# Mutations at the interface of a minibinder with a Burkholderiales protein

The target, a probable bacteriophage T7-related gene protein from Burkholderiales, posed a problem of mixed chemistry. Its site combined nonpolar side chains with charged residues and exposed backbone, so a binder had to cover greasy surface while compensating the polar groups it removed from water.

Target sequence: MVRHKGRQRRPLAERFWENVDKRGPDECWPWIGSIDTRGYGSIGADGGKPLMRAHRVAYELCVAPIPDGMVACHRCDNRACVNPGHIFIATQRENILDMVRKGRRQWPKGEHHPKAKLRASEVLAIREDPRPPRLICAQYGIGRTTLYQIKRRETWGCLA

Starting 64-residue minibinder: LKAFARFILGNFKGKALEKISDKQLADFAIHVMKRNGVPEKEYDAMLKRVFIERKKILEEAKRQ

The predicted pose of the binder on its target:
């Protein structure tokens, strides 16, 4: 009898679709699995090896392999979207330029963004918010580190 | 079929259509055709159309 443990990876395509909130053909389809620190969906390869961008996996499963030297980009600007119809191919150079153009902001720790600077009432609301971290972070424009600091009261402790 | 060739080419934005090699574009187009049920006997004609339409798109972009 052969036993395995810690290697129960089902095929990538099955694991992929389980993590998609699939909606209408023209709507964004949110990735509901792991989200990386830049807001992109993340999924492991079949061997558990490198993490891959979920929208790139979506495009290659549904459309075609992405040519070398090129990257998948979102038309919808929703980084967690994996609808293949919302994804196009650009060069790596143009992807960087597109991110700068859409952001307008200097890249960013310490980026001044209206949602990045929380009011005290928002900090208190975050502490009481039972939703999964990715939804809270998206709504308030904060990172996971900031969220955990707020919930553990490592920042804003004076609001107790 | 011009419309389908334009659909294939519409996956590439900016300089990507100019920078993609002929081999890369042909391979991409074949994968798209296979996924969409295009019979293999039609691949050569569709590839010729893809390259004709790519040239037209790139020439139109230069007239800016």
């Amino acid at each position: 009898m052969v036993r395995h443990k810690g290697r129960q990876r089902r095929p990538l395509a099955e694991r992929f679709w389980e993590n998609v909130d699939k909606r209408g053909p023209d709507e964004c389809w949110p990735w509901i699995g792991s989200i990386d620190t830049r807001g992109y969906g993340s999924i492991g390869a079949d061997g558990g090896k490198p993490l891959m961008r979920a929208h790139r996996v979506a495009y290659e499963l549904c459309v075609a392999p992405i040519p070398d030297g090129m990257v998948a980009c979102h038309r919808c600007d929703n980084r967690a979207c994996v609808n293949p119809g919302h994804i196009f191919i650009a060069t790596q150079r143009e992807n960087i330029l597109d991110m700068v153009r859409k952001g307008r902001r200097q890249w960013p720790k310490g980026e001044h963004h209206p949602k990045a600077k929380l009011r005290a009432s928002e900090v208190l609301a975050i502490r009481e918010d039972p939703r999964p971290p990715r939804l809270i972070c998206a709504q308030y424009g904060i990172g996971r580190t900031t969220l955990y600091q707020i919930k553990r009261r490592e920042t804003w402790g004076c609001l107790a | 079929l011009k419309a389908f060739a334009r659909f294939i080419l519409g996956n590439f934005k900016g300089k990507a259509l100019e920078k993609i090699s002929d081999k890369q574009l042909a391979d991409f187009a074949i994968h798209v055709m296979k996924r969409n049920g295009v019979p293999e006997k039609e691949y050569d004609a569709m590839l010729k159309r893809v390259f004709i339409e790519r040239k037209k798109i790139l020439e139109e972009a230069k007239r800016q």

All structures and binding outcomes described here were computational estimates, and none was measured. Each candidate was made from the best design so far, called the reference, and compared with it.

## The first loop and its neighbouring helices

Predicted affinity after N11H, K13G and R35K stood about level with that of the starting design. Binder His11 kept the asparagine's hydrogen bond to target Tyr59 and added packing against Val63. Removing binder Lys13 took a positive charge away from target Arg75 but gave up contact with Phe88, while the backbone of binder Gly14 gained a hydrogen bond to target Glu94. Binder Lys35 still bonded to the target backbone at Leu61, though no longer at Glu60. These gains and losses may have cancelled, and the starting design remained the reference.

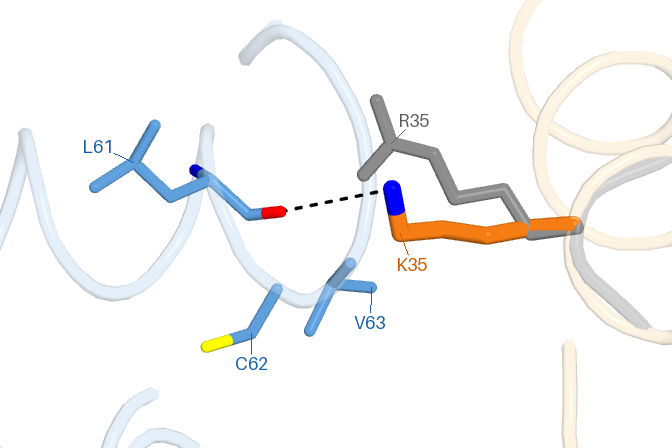
R35K is shown beside target Leu61, Cys62 and Val63, with the old side chain in gray, the new one in orange and target residues in blue. Dashes in these pictures mark polar contacts in a single prediction; a bond that most other predictions lack is treated as absent in the text.

Introducing A16L, Q24R and V32Y greatly decreased predicted affinity. In the reference, binder Ala16 lay against target Met70 and Ala90, binder Gln24 touched target Pro67 and bonded to the Asp68 backbone, and binder Val32 only grazed target Val63 and Ala64. Every replacement was larger, making crowding plausible, but the candidate could not be placed reliably on the target and no single cause emerged.

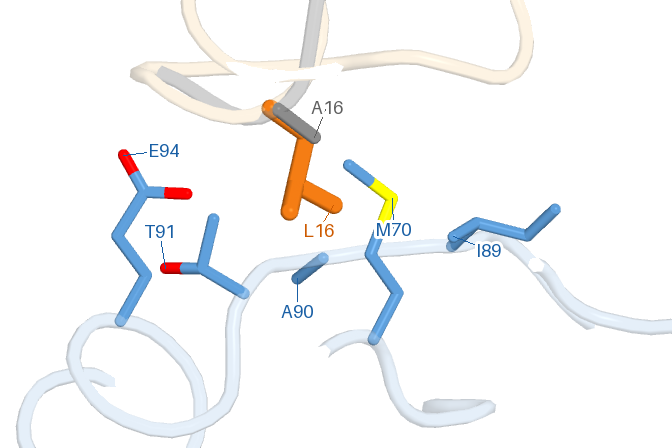
A16L is overlaid on the earlier pose near target Met70, Ile89 and Ala90.

With only N11H and K13G, modelled binding was on par with the reference. Binder His11 again reached target Val63, and binder Gly14 bonded to target Glu94. Binder positions 11 and 13 kept their main-chain hydrogen bonds to target Ile89 despite the new side chains. Binder Arg35 lost its bond to target Glu60 without being mutated, so the earlier loss need not have been due to lysine. The pair was not retained.

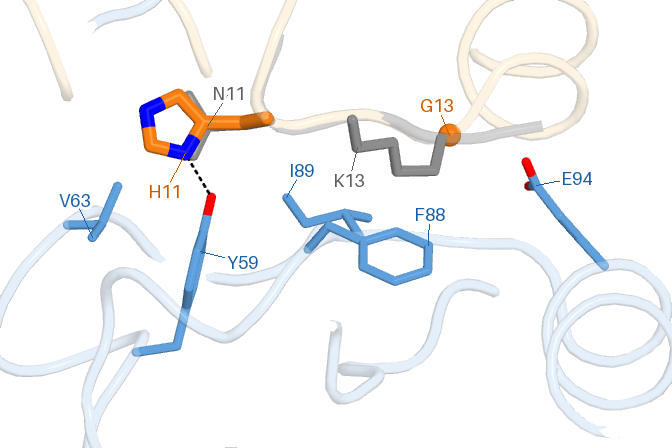
N11H and K13G are shown with target Tyr59, Val63, Phe88, Ile89 and Glu94.

## Around target Tyr59 and Glu94

Our model estimated that K13G, K15E and F28H together boosted binding greatly. Binder Glu15 formed a salt bridge with target Arg93 and a hydrogen bond with Thr91, whereas the lysine had contacted only target Glu94. Binder Gly13 removed the like charge near target Arg75, and binder Gly14 again bonded to target Glu94.

Binder Phe28 had rested against target Tyr59, Ala64, Pro67 and Ile89. Histidine kept the Tyr59 and Ala64 packing and added a hydrogen bond to the tyrosine, which a phenyl ring could not supply. The new polar contacts probably outweighed the lost packing, although no mutation was tested alone. This candidate became the reference.

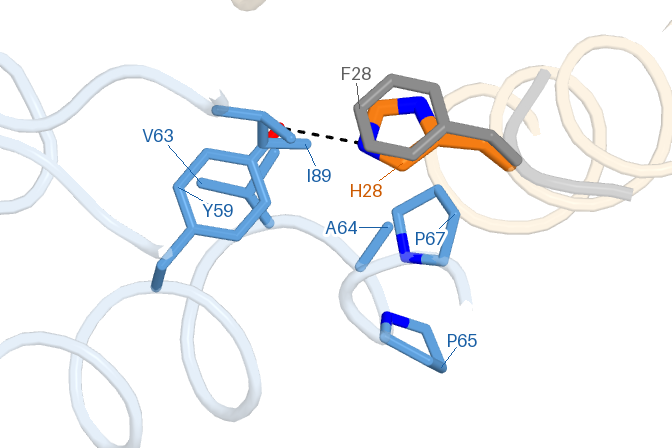
F28H is shown among target Tyr59, Ala64, Pro67 and Ile89.

Carrying N11S, E15D and H28F, the binder was predicted to bind less readily. Its Ser11 kept the hydrogen bond to target Tyr59 but lost the packing, while its Phe28 kept the packing but lost the bond. Binder Asp15 still bonded to target Thr91 but, one methylene shorter than glutamate, no longer paired with Arg93. The binder's backbone bonds to target Glu94 also disappeared. Negative charge at position 15 therefore seemed to need sufficient reach, although the other mutations may have shared the cost.

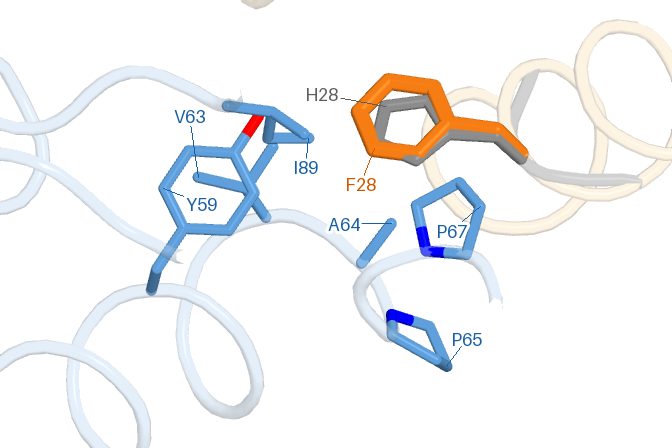
H28F is shown with target Tyr59, Ala64, Pro67 and Ile89.

The candidate with A16I and H31D behaved in the model as a severely compromised binder, with no dependable bound arrangement. In the reference, binder Ala16 sat against target Met70 and Ala90 with its backbone bonded to Glu94, and binder His31 lay on target Ala64 and Pro65. As with leucine earlier, a bulky residue at position 16 may not have fitted. Placing aspartate against nonpolar target residues could also have been costly.

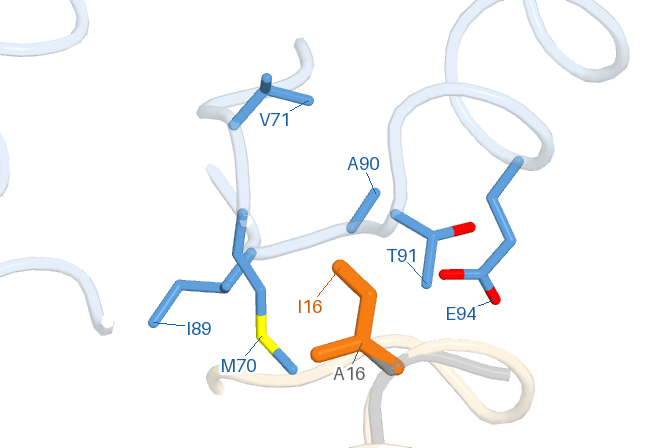
A16I is overlaid on the earlier pose beside target Met70, Ala90 and Glu94.

Computed affinity after G10Q and N11Y stood far below that of the reference. Binder Gly10 had made a backbone hydrogen bond to target Arg75, and binder Asn11 had bonded to both target Tyr59 and the Ile89 backbone. The candidate's placement was too uncertain to assign new contacts. Glycine permits backbone angles often needed near a helix end, and tyrosine is bulkier than the histidine tolerated earlier, so strain and crowding were both possible.

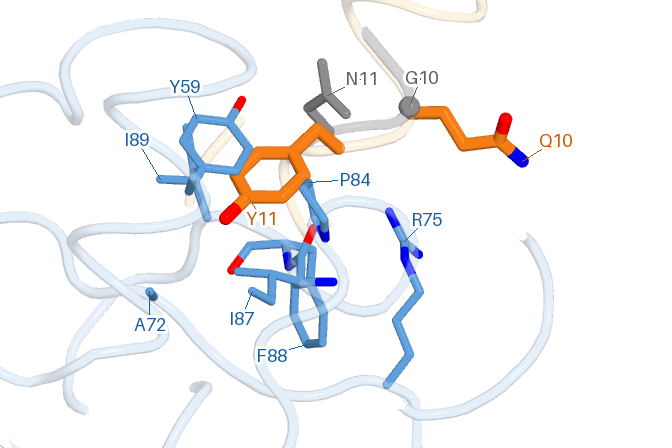
G10Q and N11Y are overlaid on the earlier pose near target Tyr59, Arg75 and Ile89.

## The third helix and the interface margins

Introducing L1M and H31A increased predicted affinity. Binder residue 1 made no lasting target contact as either leucine or methionine. Binder Ala31 kept the histidine's contact with target Ala64 and dropped that with Pro65, so added contacts did not explain the gain. Alanine may have fitted more easily or favored the helix, though a contribution from Met1 could not be excluded. Both mutations were carried into the new reference.

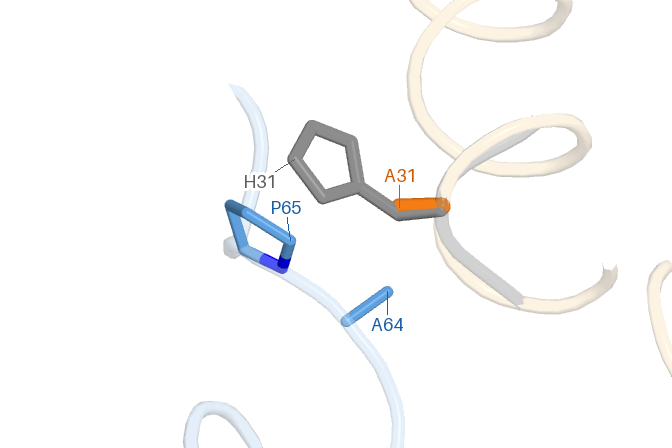
H31A is shown opposite target Ala64 and Pro65.

Modelled binding after G13S, R35K and N36Q was comparable to that of the reference. In a shifted pose, binder Ser13 touched target Phe88 and Ala90 and hydrogen-bonded to Glu94. However, binder residues 14 to 16 lost their backbone bonds to that glutamate, and binder Glu15 came near its like charge. Binder Lys35 kept the bond to the target backbone at Leu61 but not those at Glu60 and Val63, and binder residue 36 stayed out of steady contact. The exchange appeared roughly even and was not adopted.

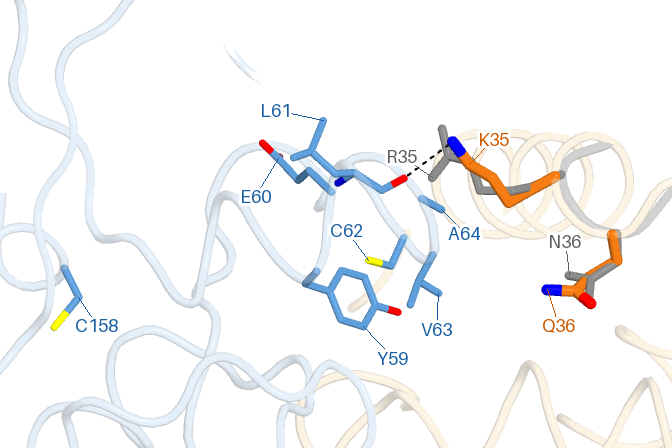
R35K and N36Q are shown with target residues Tyr59 to Ala64 and Cys158.

Our model estimated that A3S and I20L left binding essentially unchanged. Binder position 3 had no persistent target partner before or after. Binder Leu20 preserved the isoleucine's contact with target Met70 and also reached Pro67, as did binder Phe12. The pose moved, and binder His28 lost contact with target Ile89. Nonpolar packing seemed merely redistributed, and the reference was kept.

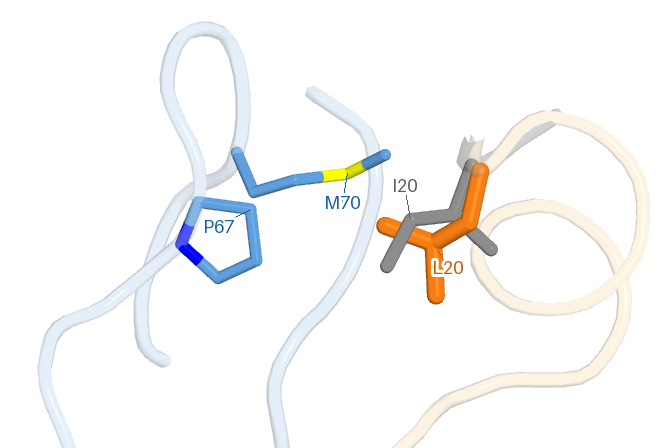
I20L is shown beside target Pro67 and Met70.

With F7T, N36I and M46E, the binder was expected to bind far less readily. Its Phe7 had lain against target Trp156 and Leu159, whereas the small, polar threonine made no stable contact. The pose shifted and brought binder Glu15 near the like charge of target Glu94. Lost aromatic packing was the most direct explanation, but binder positions 36 and 46, neither in steady contact with the target, could have acted through the fold.

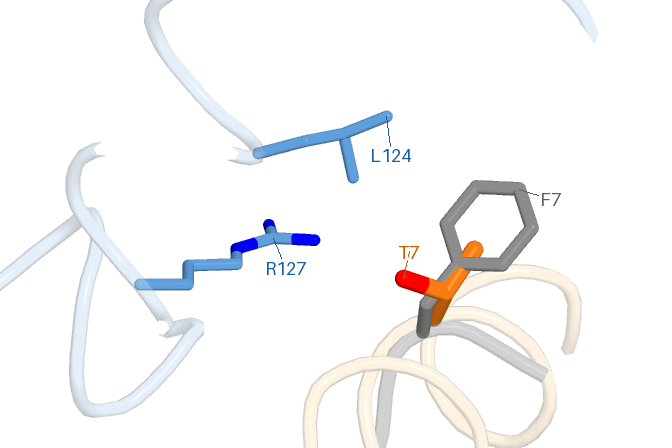
F7T is shown with target Leu124 and Arg127.

## The end of the third helix

The candidate bearing A31T and R35H behaved computationally as a weaker binder. Binder Thr31 touched target Pro65 as well as Ala64. Binder Arg35 had donated hydrogen bonds to the target backbone at Glu60, Leu61 and Val63, but the shorter histidine only brushed Leu61 and Cys62. The pose also moved, and binder Glu15 lost its packing against target Arg93. Losing arginine's reach probably mattered, although β-branched threonine is also less suited to a helix than alanine.

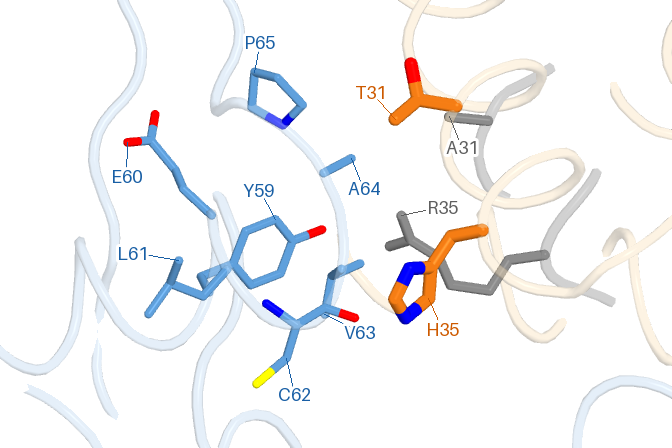
A31T and R35H are shown along target residues Tyr59 to Pro65.

Predicted affinity after A31K and N36Q fell below that of the reference. Binder Lys31 lay against target Pro65 in a shifted pose, giving up alanine's contact with Ala64. Binder Gln36 had no regular target partner and had already appeared in a neutral candidate. The long, charged side chain at position 31 was therefore the likelier cause.

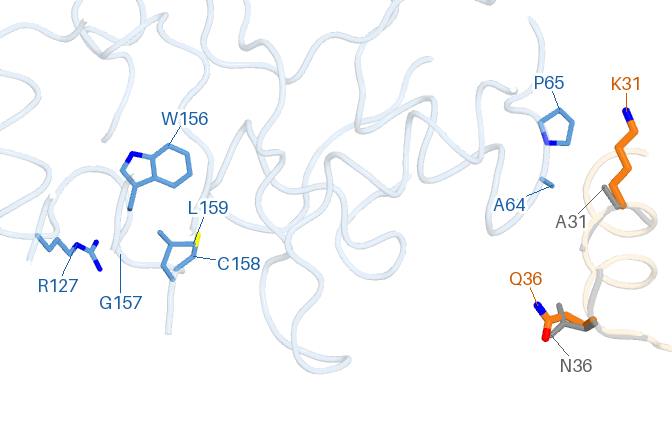
A31K and N36Q are shown with target Ala64, Pro65, Arg127 and Trp156 to Leu159.

Introducing F4E, R35Y and N36A decreased computed affinity. Binder Tyr35 leaned on target Cys62 and Cys158 but made none of arginine's hydrogen bonds to the backbone. The pose shifted, and binder Ala36 met target Trp156. The new packing apparently did not replace the lost polar contacts. Binder position 4 had no sustained target contact, though exchanging phenylalanine for a charge might have disturbed the fold.

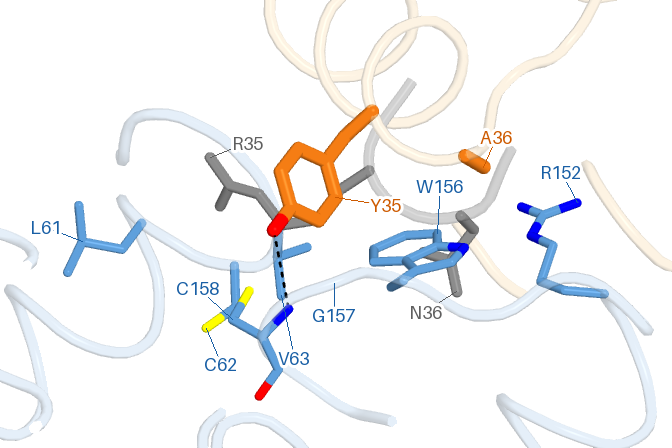
R35Y and N36A are shown near target Cys62, Trp156 and Cys158.

Modelled binding after R35Y and G37S was worse than that of the reference. The pose moved, and binder Tyr35 contacted only target Cys62, again without the backbone bonds. Binder residue 37 did not steadily engage the target as glycine or serine. A similar result with different accompanying mutations strengthened the inference that tyrosine was a poor substitute for Arg35.

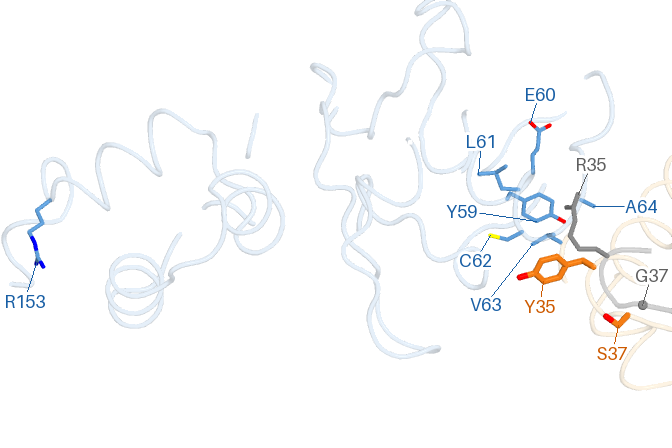
R35Y and G37S are shown with target residues Tyr59 to Ala64 and Arg153.

Our model estimated that A3T, G37Y and E42K diminished binding sharply. None of these binder positions held a consistent target contact before or after. The pose shifted and binder His28 left target Ile89, but the same had happened in a neutral candidate, so the contacts did not explain the drop. Replacing the loop glycine or reversing a charge in the fourth helix may have altered the binder's own structure.

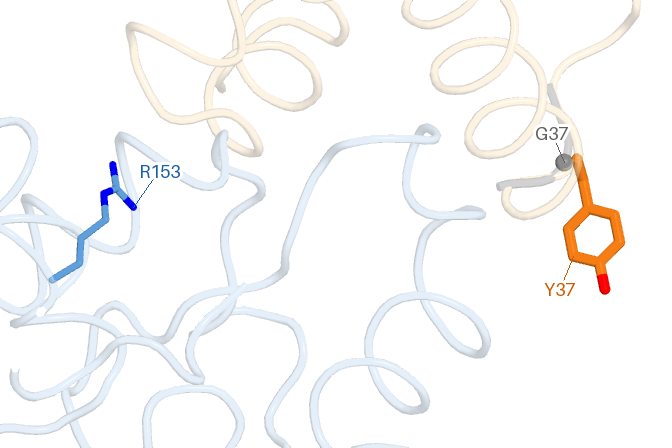
G37Y is shown with target Arg153.

## The complete interface

The best design carried L1M, K13G, K15E, F28H and H31A. It was predicted to bind far better than the starting design, and its interface was modelled with confidence.

Final sequence: MKAFARFILGNFGGEALEKISDKQLADHAIAVMKRNGVPEKEYDAMLKRVFIERKKILEEAKRQ

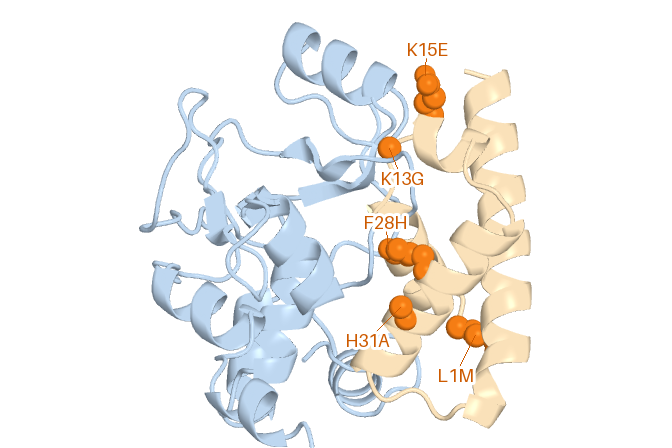
The whole final complex is shown with the target in pale blue, the binder in pale orange and the side chains that differ from the start as orange spheres.

The predictions favored a binder whose backbone bonded to target Ile89 through positions 11 and 13, and to target Glu94 through positions 14 to 16. Around this segment they favored polar side chains of suitable reach: glutamate at binder position 15 for target Arg93 and Thr91, histidine at 28 for target Tyr59, and a long, positive donor at 35 for the target backbone around Leu61. Nonpolar contact came from binder Phe7 on target Trp156 and Leu159, binder Phe12 on target Ile89, and binder Ile20 on target Met70, with small alanines preferred at binder positions 16 and 31. In the combinations tried, the binder tolerated histidine at 11, serine at 13, leucine at 20 and lysine at 35.

The predictions disfavored binders with bulky residues at 16, larger or charged replacements for Ala31, rings at 35, a shorter acid at 15 or tyrosine at 11, as well as those lacking Phe7, Gly10 or Gly37. Because mutations were always made in groups, each of these preferences remained an inference.